Designing an antibody against an SseB domain

An arginine stands near the end of a helix, with acidic and hydrophobic residues before it and a loop just beyond. This is the site our antibody Fv faces on its target, an SseB protein N-terminal domain-containing protein from Kibdelosporangium. All structures and binding effects described here come from computation, and none has been measured.

Target sequence: MVAAFRRATVYAERHDTAIPMRDYPAGQGLWLPVYSSLAEMARSLGRECAFFSLSGADLLDDLVPCLTRAHGRIIAVMLDPDSAHAMAFPPVRGIVPDDIAVSGGGR

Starting antibody: VH: EVKLEESGGGLVQPGGSMKLSCAASGFSSKRRVVDWVRQSPEKGLEWVAEIQDVLGLEAIHYAESVKGRFTVSRDDSKSSVYLQMNSLRAEDTGIYYCSGEGLEYWGQGTLVTVSA VL: QVVLTQSPGIMSASPGEKVTITCSASSSVNFMYWFQQKPGTSPKLWIYSTSNLASGVPARFRGSGSGTSYSLTISRMEAEDAATYYCQQTSDFTITFGGGTKLEIK

This is the structural model for those sequences.
Amino acid sequence: MVAAFRRATVYAERHDTAIPMRDYPAGQGLWLPVYSSLAEMARSLGRECAFFSLSGADLLDDLVPCLTRAHGRIIAVMLDPDSAHAMAFPPVRGIVPDDIAVSGGGR
Amino acid sequence: EVKLEESGGGLVQPGGSMKLSCAASGFSSKRRVVDWVRQSPEKGLEWVAEIQDVLGLEAIHYAESVKGRFTVSRDDSKSSVYLQMNSLRAEDTGIYYCSGEGLEYWGQGTLVTVSA
Amino acid sequence: QVVLTQSPGIMSASPGEKVTITCSASSSVNFMYWFQQKPGTSPKLWIYSTSNLASGVPARFRGSGSGTSYSLTISRMEAEDAATYYCQQTSDFTITFGGGTKLEIK
């Protein structure tokens, strides 16, 4: 599952130098929407946008850690949000680098 | 291995300008983050500015105390990051470090003294 | 911007004593970082993401906390631990440091 995602190319929205993300309820974290295709992005957003593409590996190993440190927020990745095949990649060990991973044992 | 070396510090009068250089090498081609941090006996460690380039997505941010006076730039052909400091004040006096990869790697610092 | 207040500002400890340094944030943060600095040297990342020891940091160090209250603890003080310690956080692209705690050996 994660291995297949890491090899895939995904698309993300950008605003100049900013990457739009969704607030998680109660303000504890952020969801970073990414899309498996430009068609999925267009369907989900319903508007034109600037975008960029990257591998799932680059997303999880480089972009998410950078955004996490810069925002100081916990960030989960959401693939193809608002679709029947939507998938979440939480920021835990085995998905993101350990230095930004949240503990599954932190109940 | 990330390596950083600051240069360009010295003595300058209030209202003057100075440009610091950070020779920065060993960064990943995918993620390059450099921060300027200064230190004085009065204020301790104080973040100044950051330039980041993650997968070609560049962003620059400044501390409120320097916004409008300081400018960060990058020259990839020289593997260098710069801090242009204008309208310098006595409170800008300190040791200026460049730091890499989210404050993980630090240079040795360069002293900036703003004094009449 | 988030203000970090360290306590105490200066302290002394004998070898073998437990040392606790605190860092209070003016609003909730998710991650706290700690730096060690000895005179004439650059700061060194010591603890990252609240509780993880940086490479080469002795196991007697521990970081803990959440929300607005964070701490660095040394289970048994050693002479080499005498240094100034700074806490640091990042929120909304703004980095702030605590005022530092100077730890001296008795």
């Amino acid at each position: 599952m994660v291995a297949a995602f890491r090899r895939a190319t995904v698309y993300a929205e950008r605003h100049d130098t900013a990457i739009p993300m969704r607030d998680y309820p109660a303000g504890q974290g952020l969801w970073l929407p990414v899309y498996s295709s430009l068609a999925e992005m267009a369907r989900s957003l319903g508007r034109e946008c600037a975008f960029f593409s990257l591998s799932g590996a680059d997303l999880l190993d480089d972009l998410v850690p950078c955004l996490t440190r810069a925002h100081g927020r916990i960030i989960a990745v959401m693939l193809d949000p608002d679709s029947a095949h939507a998938m979440a990649f939480p920021p835990v060990r085995g998905i993101v680098p350990d230095d930004i991973a949240v503990s599954g044992g932190g109940r | 291995e990330v390596k950083l070396e600051e240069s360009g510090g010295g003595l300058v009068q209030p209202g003057g300008s100075m440009k610091l250089s950070c020779a920065a090498s060993g960064f990943s081609s995918k993620r390059r983050v450099v921060d300027w941090v200064r230190q004085s006996p009065e204020k301790g460690l104080e973040w100044v500015a950051e330039i980041q380039d993650v997968l070609g997505l560049e962003a620059i941010h400044y501390a409120e105390s320097v916004k409008g006076r300081f400018t960060v730039s990058r020259d990839d052909s020289k593997s260098s990051v710069y801090l242009q400091m204008n309208s310098l004040r006595a409170e800008d006096t300190g040791i200026y470090y460049c730091s890499g990869e989210g404050l993980e790697y630090w240079g040795q610092g360069t002293l900036v003294t703003v004094s009449a | 911007q988030v203000v970090l207040t360290q306590s105490p500002g200066i302290m002394s400890a004998s070898p073998g004593e437990k040392v606790t340094i605190t860092c209070s944030a003016s609003s909730s943060v998710n991650f706290m970082y700690w730096f060690q600095q000895k005179p004439g040297t650059s700061p060194k990342l010591w603890i990252y993401s609240t509780s993880n020891l940086a490479s080469g940091v002795p196991a007697r160090f521990r970081g803990s906390g959440s929300g607005t209250s964070y701490s660095l603890t040394i289970s048994r003080m050693e002479a080499e631990d005498a240094a100034t310690y700074y806490c640091q956080q990042t929120s909304d692209f703004t980095i702030t440091f605590g005022g530092g705690t100077k730890l001296e050996i008795k």

Numbering runs sequentially along each chain, without a standard antibody scheme. In the starting model, the heavy chain meets the acidic target residues D58 and D62 and the hydrophobic F52, L63 and C66. The light chain covers target T68 through G72, including that arginine, R69, and reaches target D99. Each step makes its replacements in the best design so far and is judged against it.

Problem 1. Does heavy-chain L55Y + light-chain S49K + light-chain F93Y give the target a stronger predicted partner?

Solution. No, a far weaker one. Originally, heavy-chain L55 rests against target D58, light-chain S49 hydrogen-bonds to the target's D99 backbone, and light-chain F93 lies on target A70 and H71. All three side chains grow, so crowding is possible, but the variant has no reliable binding pose from which to tell.

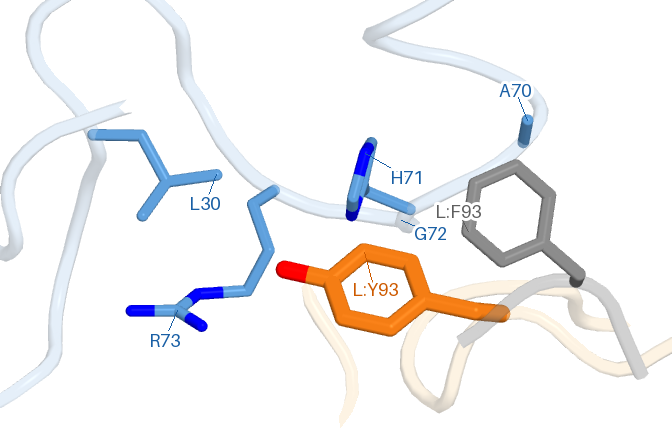
Light-chain F93Y is overlaid on the earlier pose near target A70 and H71, with the old side chain gray, the new one orange and target residues blue. The close-ups each come from a single predicted structure, whose polar contacts are dashed; the text goes by what most predictions agree on, which may be fewer bonds.

Problem 2. Is the heavy-chain L55P + light-chain F93L variant predicted to bind more tightly than the best design so far?

Solution. No, far less tightly. Proline may distort CDR-H2 where it meets target D58, and leucine lacks the flat ring that covers target A70 and H71. With no dependable pose, both explanations remain guesses.

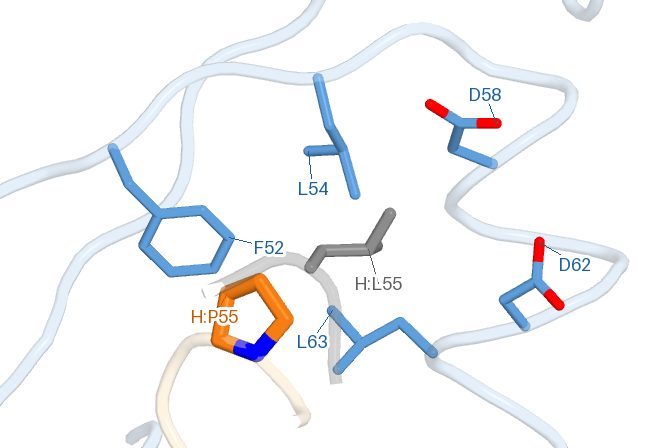
Heavy-chain L55P is overlaid on the earlier pose near target D58, D62 and L63.

Problem 3. Is heavy-chain V54Y + light-chain D92N + light-chain F93Y bad news for predicted binding?

Solution. Yes, it is bad news. Both light-chain positions keep their contacts. Heavy-chain V54 sits on target L63 and C66, whereas tyrosine leaves C66 and spreads over target L54, D62 and L63. Heavy-chain R31 also loses its salt bridge to target D62. The ring may be too large for this spot, though it is not tested alone.

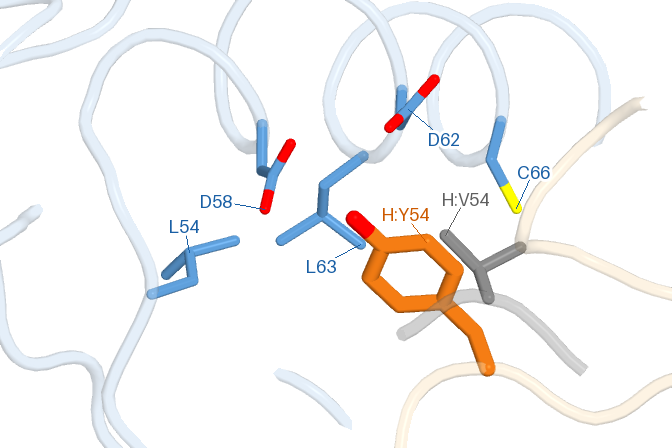
Heavy-chain V54Y is shown with target L54, D62, L63 and C66.

Problem 4. Gain, loss or no change in predicted binding from heavy-chain K30S + light-chain I95V?

Solution. A loss. Heavy-chain K30 lies along target D58 and D62, forming a salt bridge with D58, while the short, neutral serine only grazes D62. Heavy-chain R31 loses its bridge too. Light-chain position 95 makes no steady target contact either way, so lost charge pairing is the likelier cause.

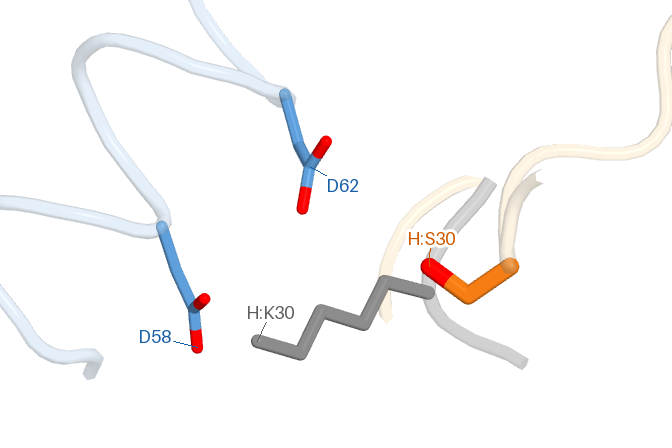
Heavy-chain K30S is shown with target D58 and D62.

Problem 5. Would you expect light-chain N30Q + light-chain F93Y to give the target a stronger partner?

Solution. Yes, a stronger one is predicted. In CDR-L1, N30 hydrogen-bonds to the backbone of target G72. The longer glutamine bonds instead to the backbones of target Q28 and I74 and leans on R73, while neighboring light-chain F31 adds packing on target R73 and I74. Light-chain Y93 keeps the backbone bond and packing with target A70. The amide's extra reach plausibly helps, although the replacements are not separated. Both are carried forward.

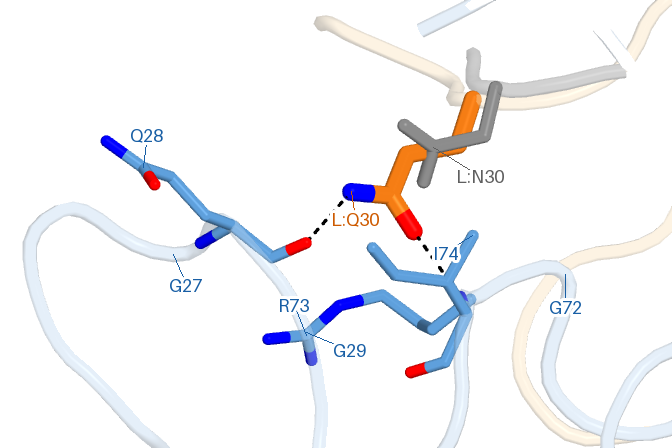
Light-chain N30Q is shown with target Q28, G72, R73 and I74.

Problem 6. Does the heavy-chain G102L + light-chain D92A variant bind more tightly in the model?

Solution. No, far less tightly. Heavy-chain L102 keeps glycine's backbone bond to target R69 and adds packing. However, light-chain D92 now bonds to the backbones of target A70 and H71, with a further hydrogen bond to H71, and alanine hardly reaches either residue. Losing that polar anchor probably outweighs the added packing.

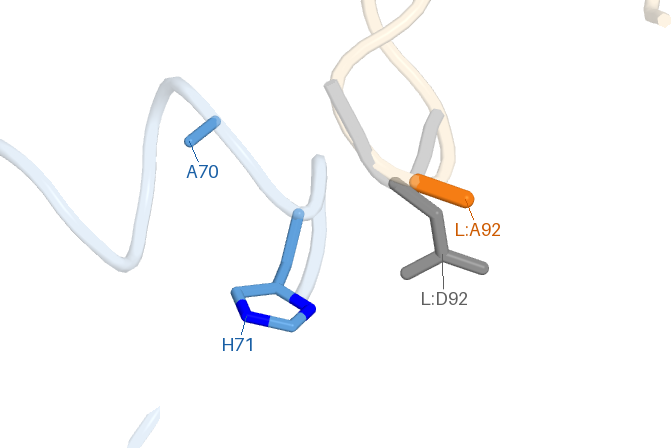
Light-chain D92A is shown with target A70 and H71.

Problem 7. May I ask whether light-chain Y33T + light-chain S49V is bad news for predicted binding?

Solution. Yes, it is. Valine lacks the hydroxyl of light-chain S49, and the hydrogen bond to the target's D99 backbone disappears. That may explain the setback. Light-chain position 33 has no steady target contact before or after, but removing its ring could matter indirectly.

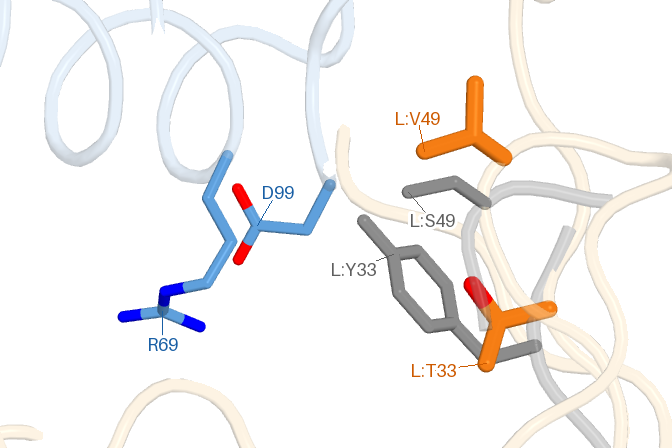
Light-chain S49V and Y33T are shown with target R69 and D99.

Problem 8. Predicted gain, loss or no change from heavy-chain L103F + light-chain Y48F + light-chain S91L?

Solution. A large loss. Heavy-chain F103 and light-chain L91 press on target R69 and R73 respectively, where their predecessors scarcely met the target, and light-chain F48 stays on target D99. Yet light-chain T90 loses its packing on target A70, and light-chain D92 its backbone bond there. The added bulk may shift CDR-L3 off the helix end.

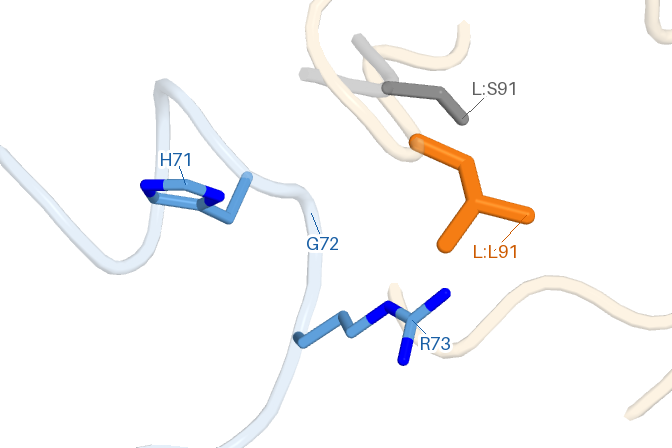
Light-chain S91L is shown with target H71, G72 and R73.

Problem 9. Does light-chain Y33T + light-chain Y93G give the target a stronger predicted partner?

Solution. No, a far weaker one, without a trustworthy pose. Glycine removes the ring that rests on target A70 and may loosen CDR-L3. Light-chain Y33T was also part of the setback in step 7, so glycine cannot take all the blame.

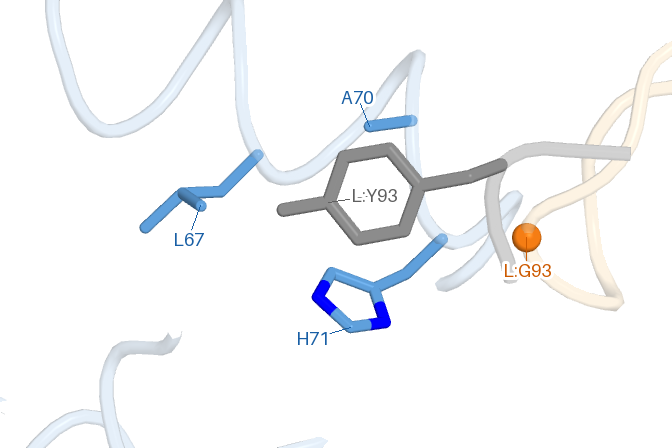
Light-chain Y93G is overlaid on the earlier pose near target L67, A70 and H71.

Problem 10. Is the light-chain F31Y + light-chain S91H + light-chain D92V variant expected to bind more tightly?

Solution. No, far less tightly, and its placement is uncertain. Light-chain F31 nestles against target T68, G72, R73 and I74, where an extra hydroxyl may not fit. Histidine enlarges the lightly engaged light-chain S91, and valine cannot offer the side-chain hydrogen bonding of D92. Any of these could contribute.

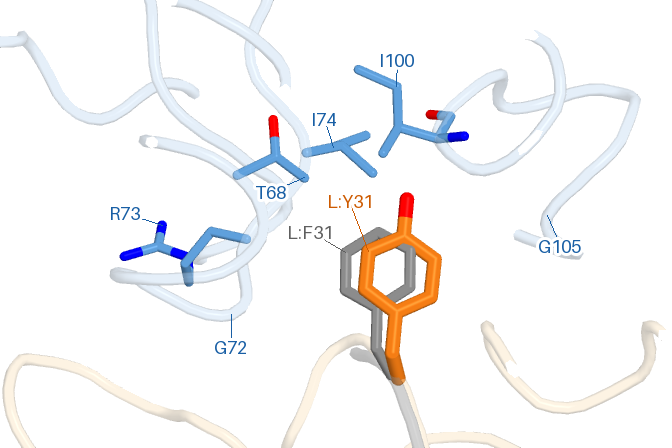
Light-chain F31Y is overlaid on the earlier pose near target T68, G72, R73 and I74.

Problem 11. Is heavy-chain R32M + heavy-chain G102P + light-chain I95M bad news for predicted binding?

Solution. No, it is good news. In CDR-H3, G102 offers target R69 a backbone hydrogen bond, and proline trades it for packing, perhaps stiffening the loop as well. Neither methionine touches the target steadily, nor did the residues they replace. Heavy-chain V54 gains contact with target D62, and light-chain Y93 with target H71. The credit cannot be divided, and all three replacements are carried forward.

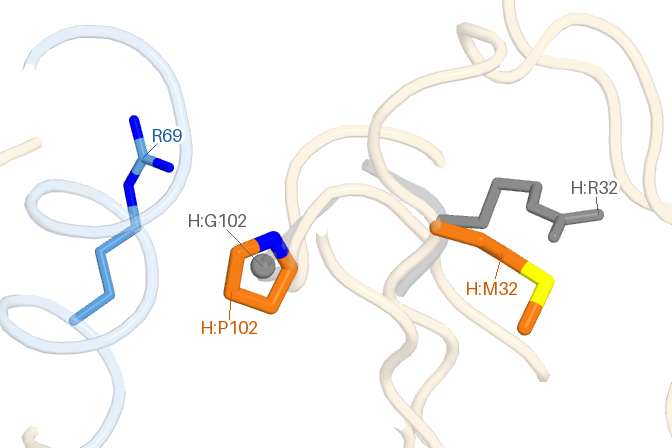
Heavy-chain G102P and R32M are shown with target R69.

Problem 12. Gain, loss or no change in modelled binding from heavy-chain R31K + light-chain F31L + light-chain D92E?

Solution. A large loss, with no settled pose. Each replacement looks conservative, but heavy-chain R31 bridges to target D62 and packs on C66, light-chain F31 fits the target loop around G72, and light-chain D92 bonds to target A70 and H71. Shape and reach may matter here as much as chemical class.

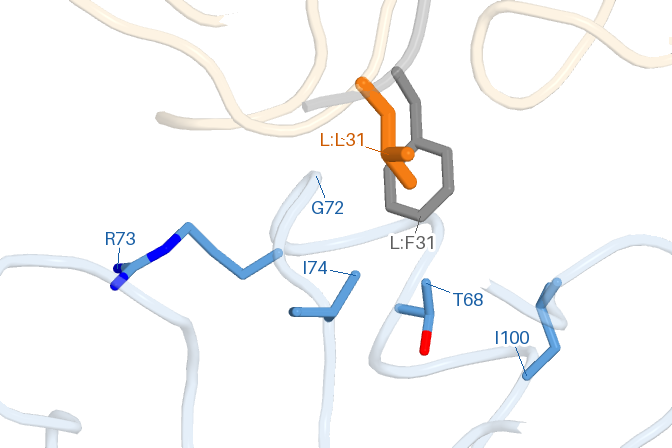
Light-chain F31L is shown with target T68, G72, R73 and I74.

Problem 13. Could you check whether heavy-chain V54R + light-chain Y93E gives the target a stronger predicted partner?

Solution. No, a far weaker one. Heavy-chain V54 sits against target D62, L63 and C66, and light-chain Y93 against target A70 and H71. Putting charges into these largely nonpolar contacts is probably costly, even with D62 nearby, but no convincing pose emerges to confirm it.

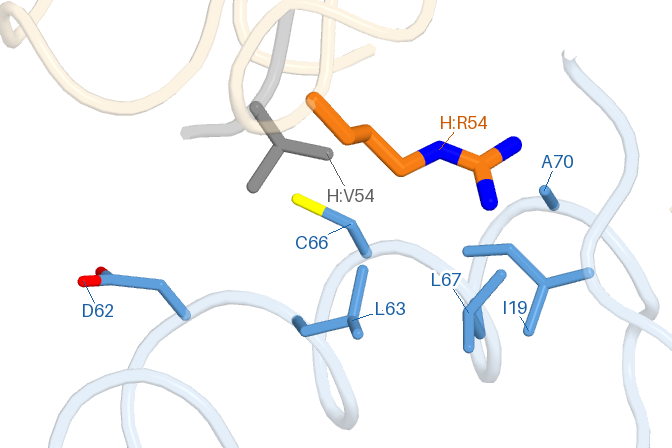
Heavy-chain V54R is shown with target D62, L63 and C66.

Problem 14. Is the light-chain Y33W + light-chain Y48R + light-chain Y93H variant predicted to bind more tightly?

Solution. No, less tightly. Tryptophan packs on target R69, which Y33 only brushed. Arginine largely gives up the contact of framework Y48 with target D99, forming no salt bridge despite the opposite charge. Histidine keeps the backbone bond to target A70 but stops packing on it, and light-chain D92 loses hydrogen bonds to target A70 and H71. These losses seem to exceed the gain.

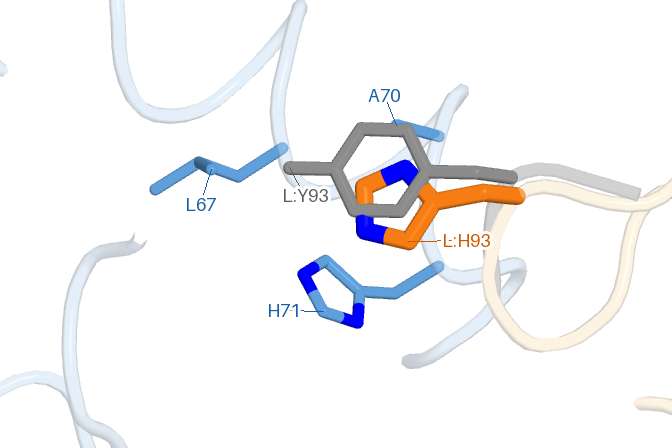
Light-chain Y93H is shown with target L67, A70 and H71.

Problem 15. May I ask whether heavy-chain Q52W + heavy-chain E101Q is bad news for predicted binding?

Solution. No, it is good news. Heavy-chain Q52 only skims target C66 and A70, whereas tryptophan lies across C66, L67 and A70. Heavy-chain R31 gains a hydrogen bond to the target's D61 backbone, and heavy-chain L55 reaches target L63. The broad ring likely fills hydrophobic space along the helix, although removing the charge at heavy-chain 101, which has no steady target contact, may also help. Both are carried forward.

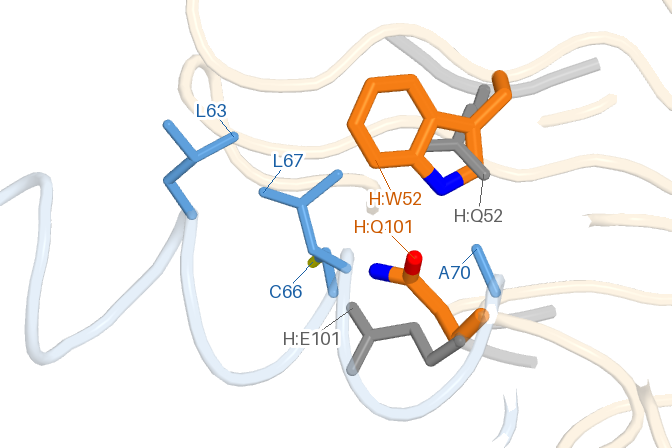
Heavy-chain Q52W and E101Q are shown with target C66, L67 and A70.

Problem 16. Predicted gain, loss or no change from heavy-chain V54A + light-chain Y48M?

Solution. A large loss. Alanine retains target C66 but no longer reaches L63, which heavy-chain L57 also lets go. Methionine fails to keep the contact of light-chain Y48 with target D99. Packing thins on both chains, and either change could be responsible.

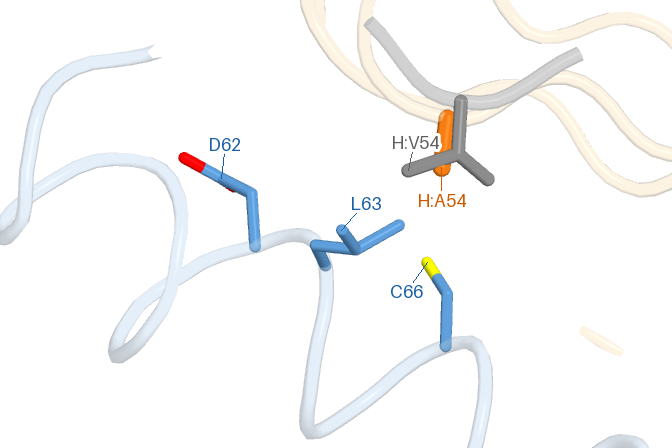
Heavy-chain V54A is shown with target D62, L63 and C66.

Problem 17. Does heavy-chain R31M + heavy-chain A59F give the target a stronger predicted partner?

Solution. No, a far weaker one. Methionine keeps arginine's packing on target C66 but forfeits the salt bridge to D62 and the backbone bond to D61. Phenylalanine covers target T17, A18 and I19, where alanine barely reached T17. That new surface apparently cannot repay the lost polar contacts, and might itself disturb the fit.

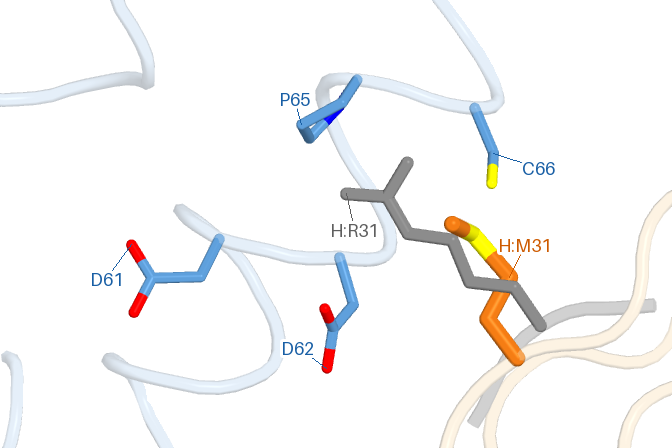
Heavy-chain R31M is shown with target D61, D62 and C66.

The best design overall comes from step 15. It carries heavy-chain R32M + Q52W + E101Q + G102P and light-chain N30Q + F93Y + I95M. It is predicted to bind far better than the start, with a confidently modelled interface.

Final antibody: VH: EVKLEESGGGLVQPGGSMKLSCAASGFSSKRMVVDWVRQSPEKGLEWVAEIWDVLGLEAIHYAESVKGRFTVSRDDSKSSVYLQMNSLRAEDTGIYYCSGQPLEYWGQGTLVTVSA VL: QVVLTQSPGIMSASPGEKVTITCSASSSVQFMYWFQQKPGTSPKLWIYSTSNLASGVPARFRGSGSGTSYSLTISRMEAEDAATYYCQQTSDYTMTFGGGTKLEIK

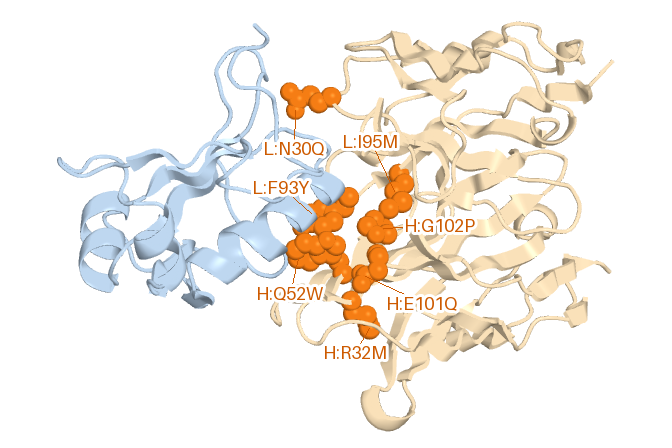
The final complex shows the target in pale blue, the antibody in pale orange and the side chains changed from the start as orange spheres.

What does this target want? Since replacements always come in groups, the preferences are inferences. On the heavy chain, the predictions favor positive K30 and R31 against target D58 and D62. They favor a broad aromatic at 52 over target C66, L67 and A70, compact valine at 54, and leucines at 55 and 57 around target L63. Target R69 is met by packing from heavy-chain P102 and light-chain Y33, and by hydrogen bonds from light-chain Q88 and T90.

On the light chain, the predictions favor a long amide at 30 to reach the target's loop backbone, with phenylalanine beside it at 31. They also favor aspartate at 92 and tyrosine at 93 against target A70 and H71, and tyrosine at 48 with serine at 49 near target D99.

They disfavor removing the paired positive charges, putting charge into nonpolar contacts, shrinking or enlarging heavy-chain V54, and adding bulk at light-chain 91. Above all, they weigh against gaining new packing at the cost of the salt bridges and hydrogen bonds along the target helix.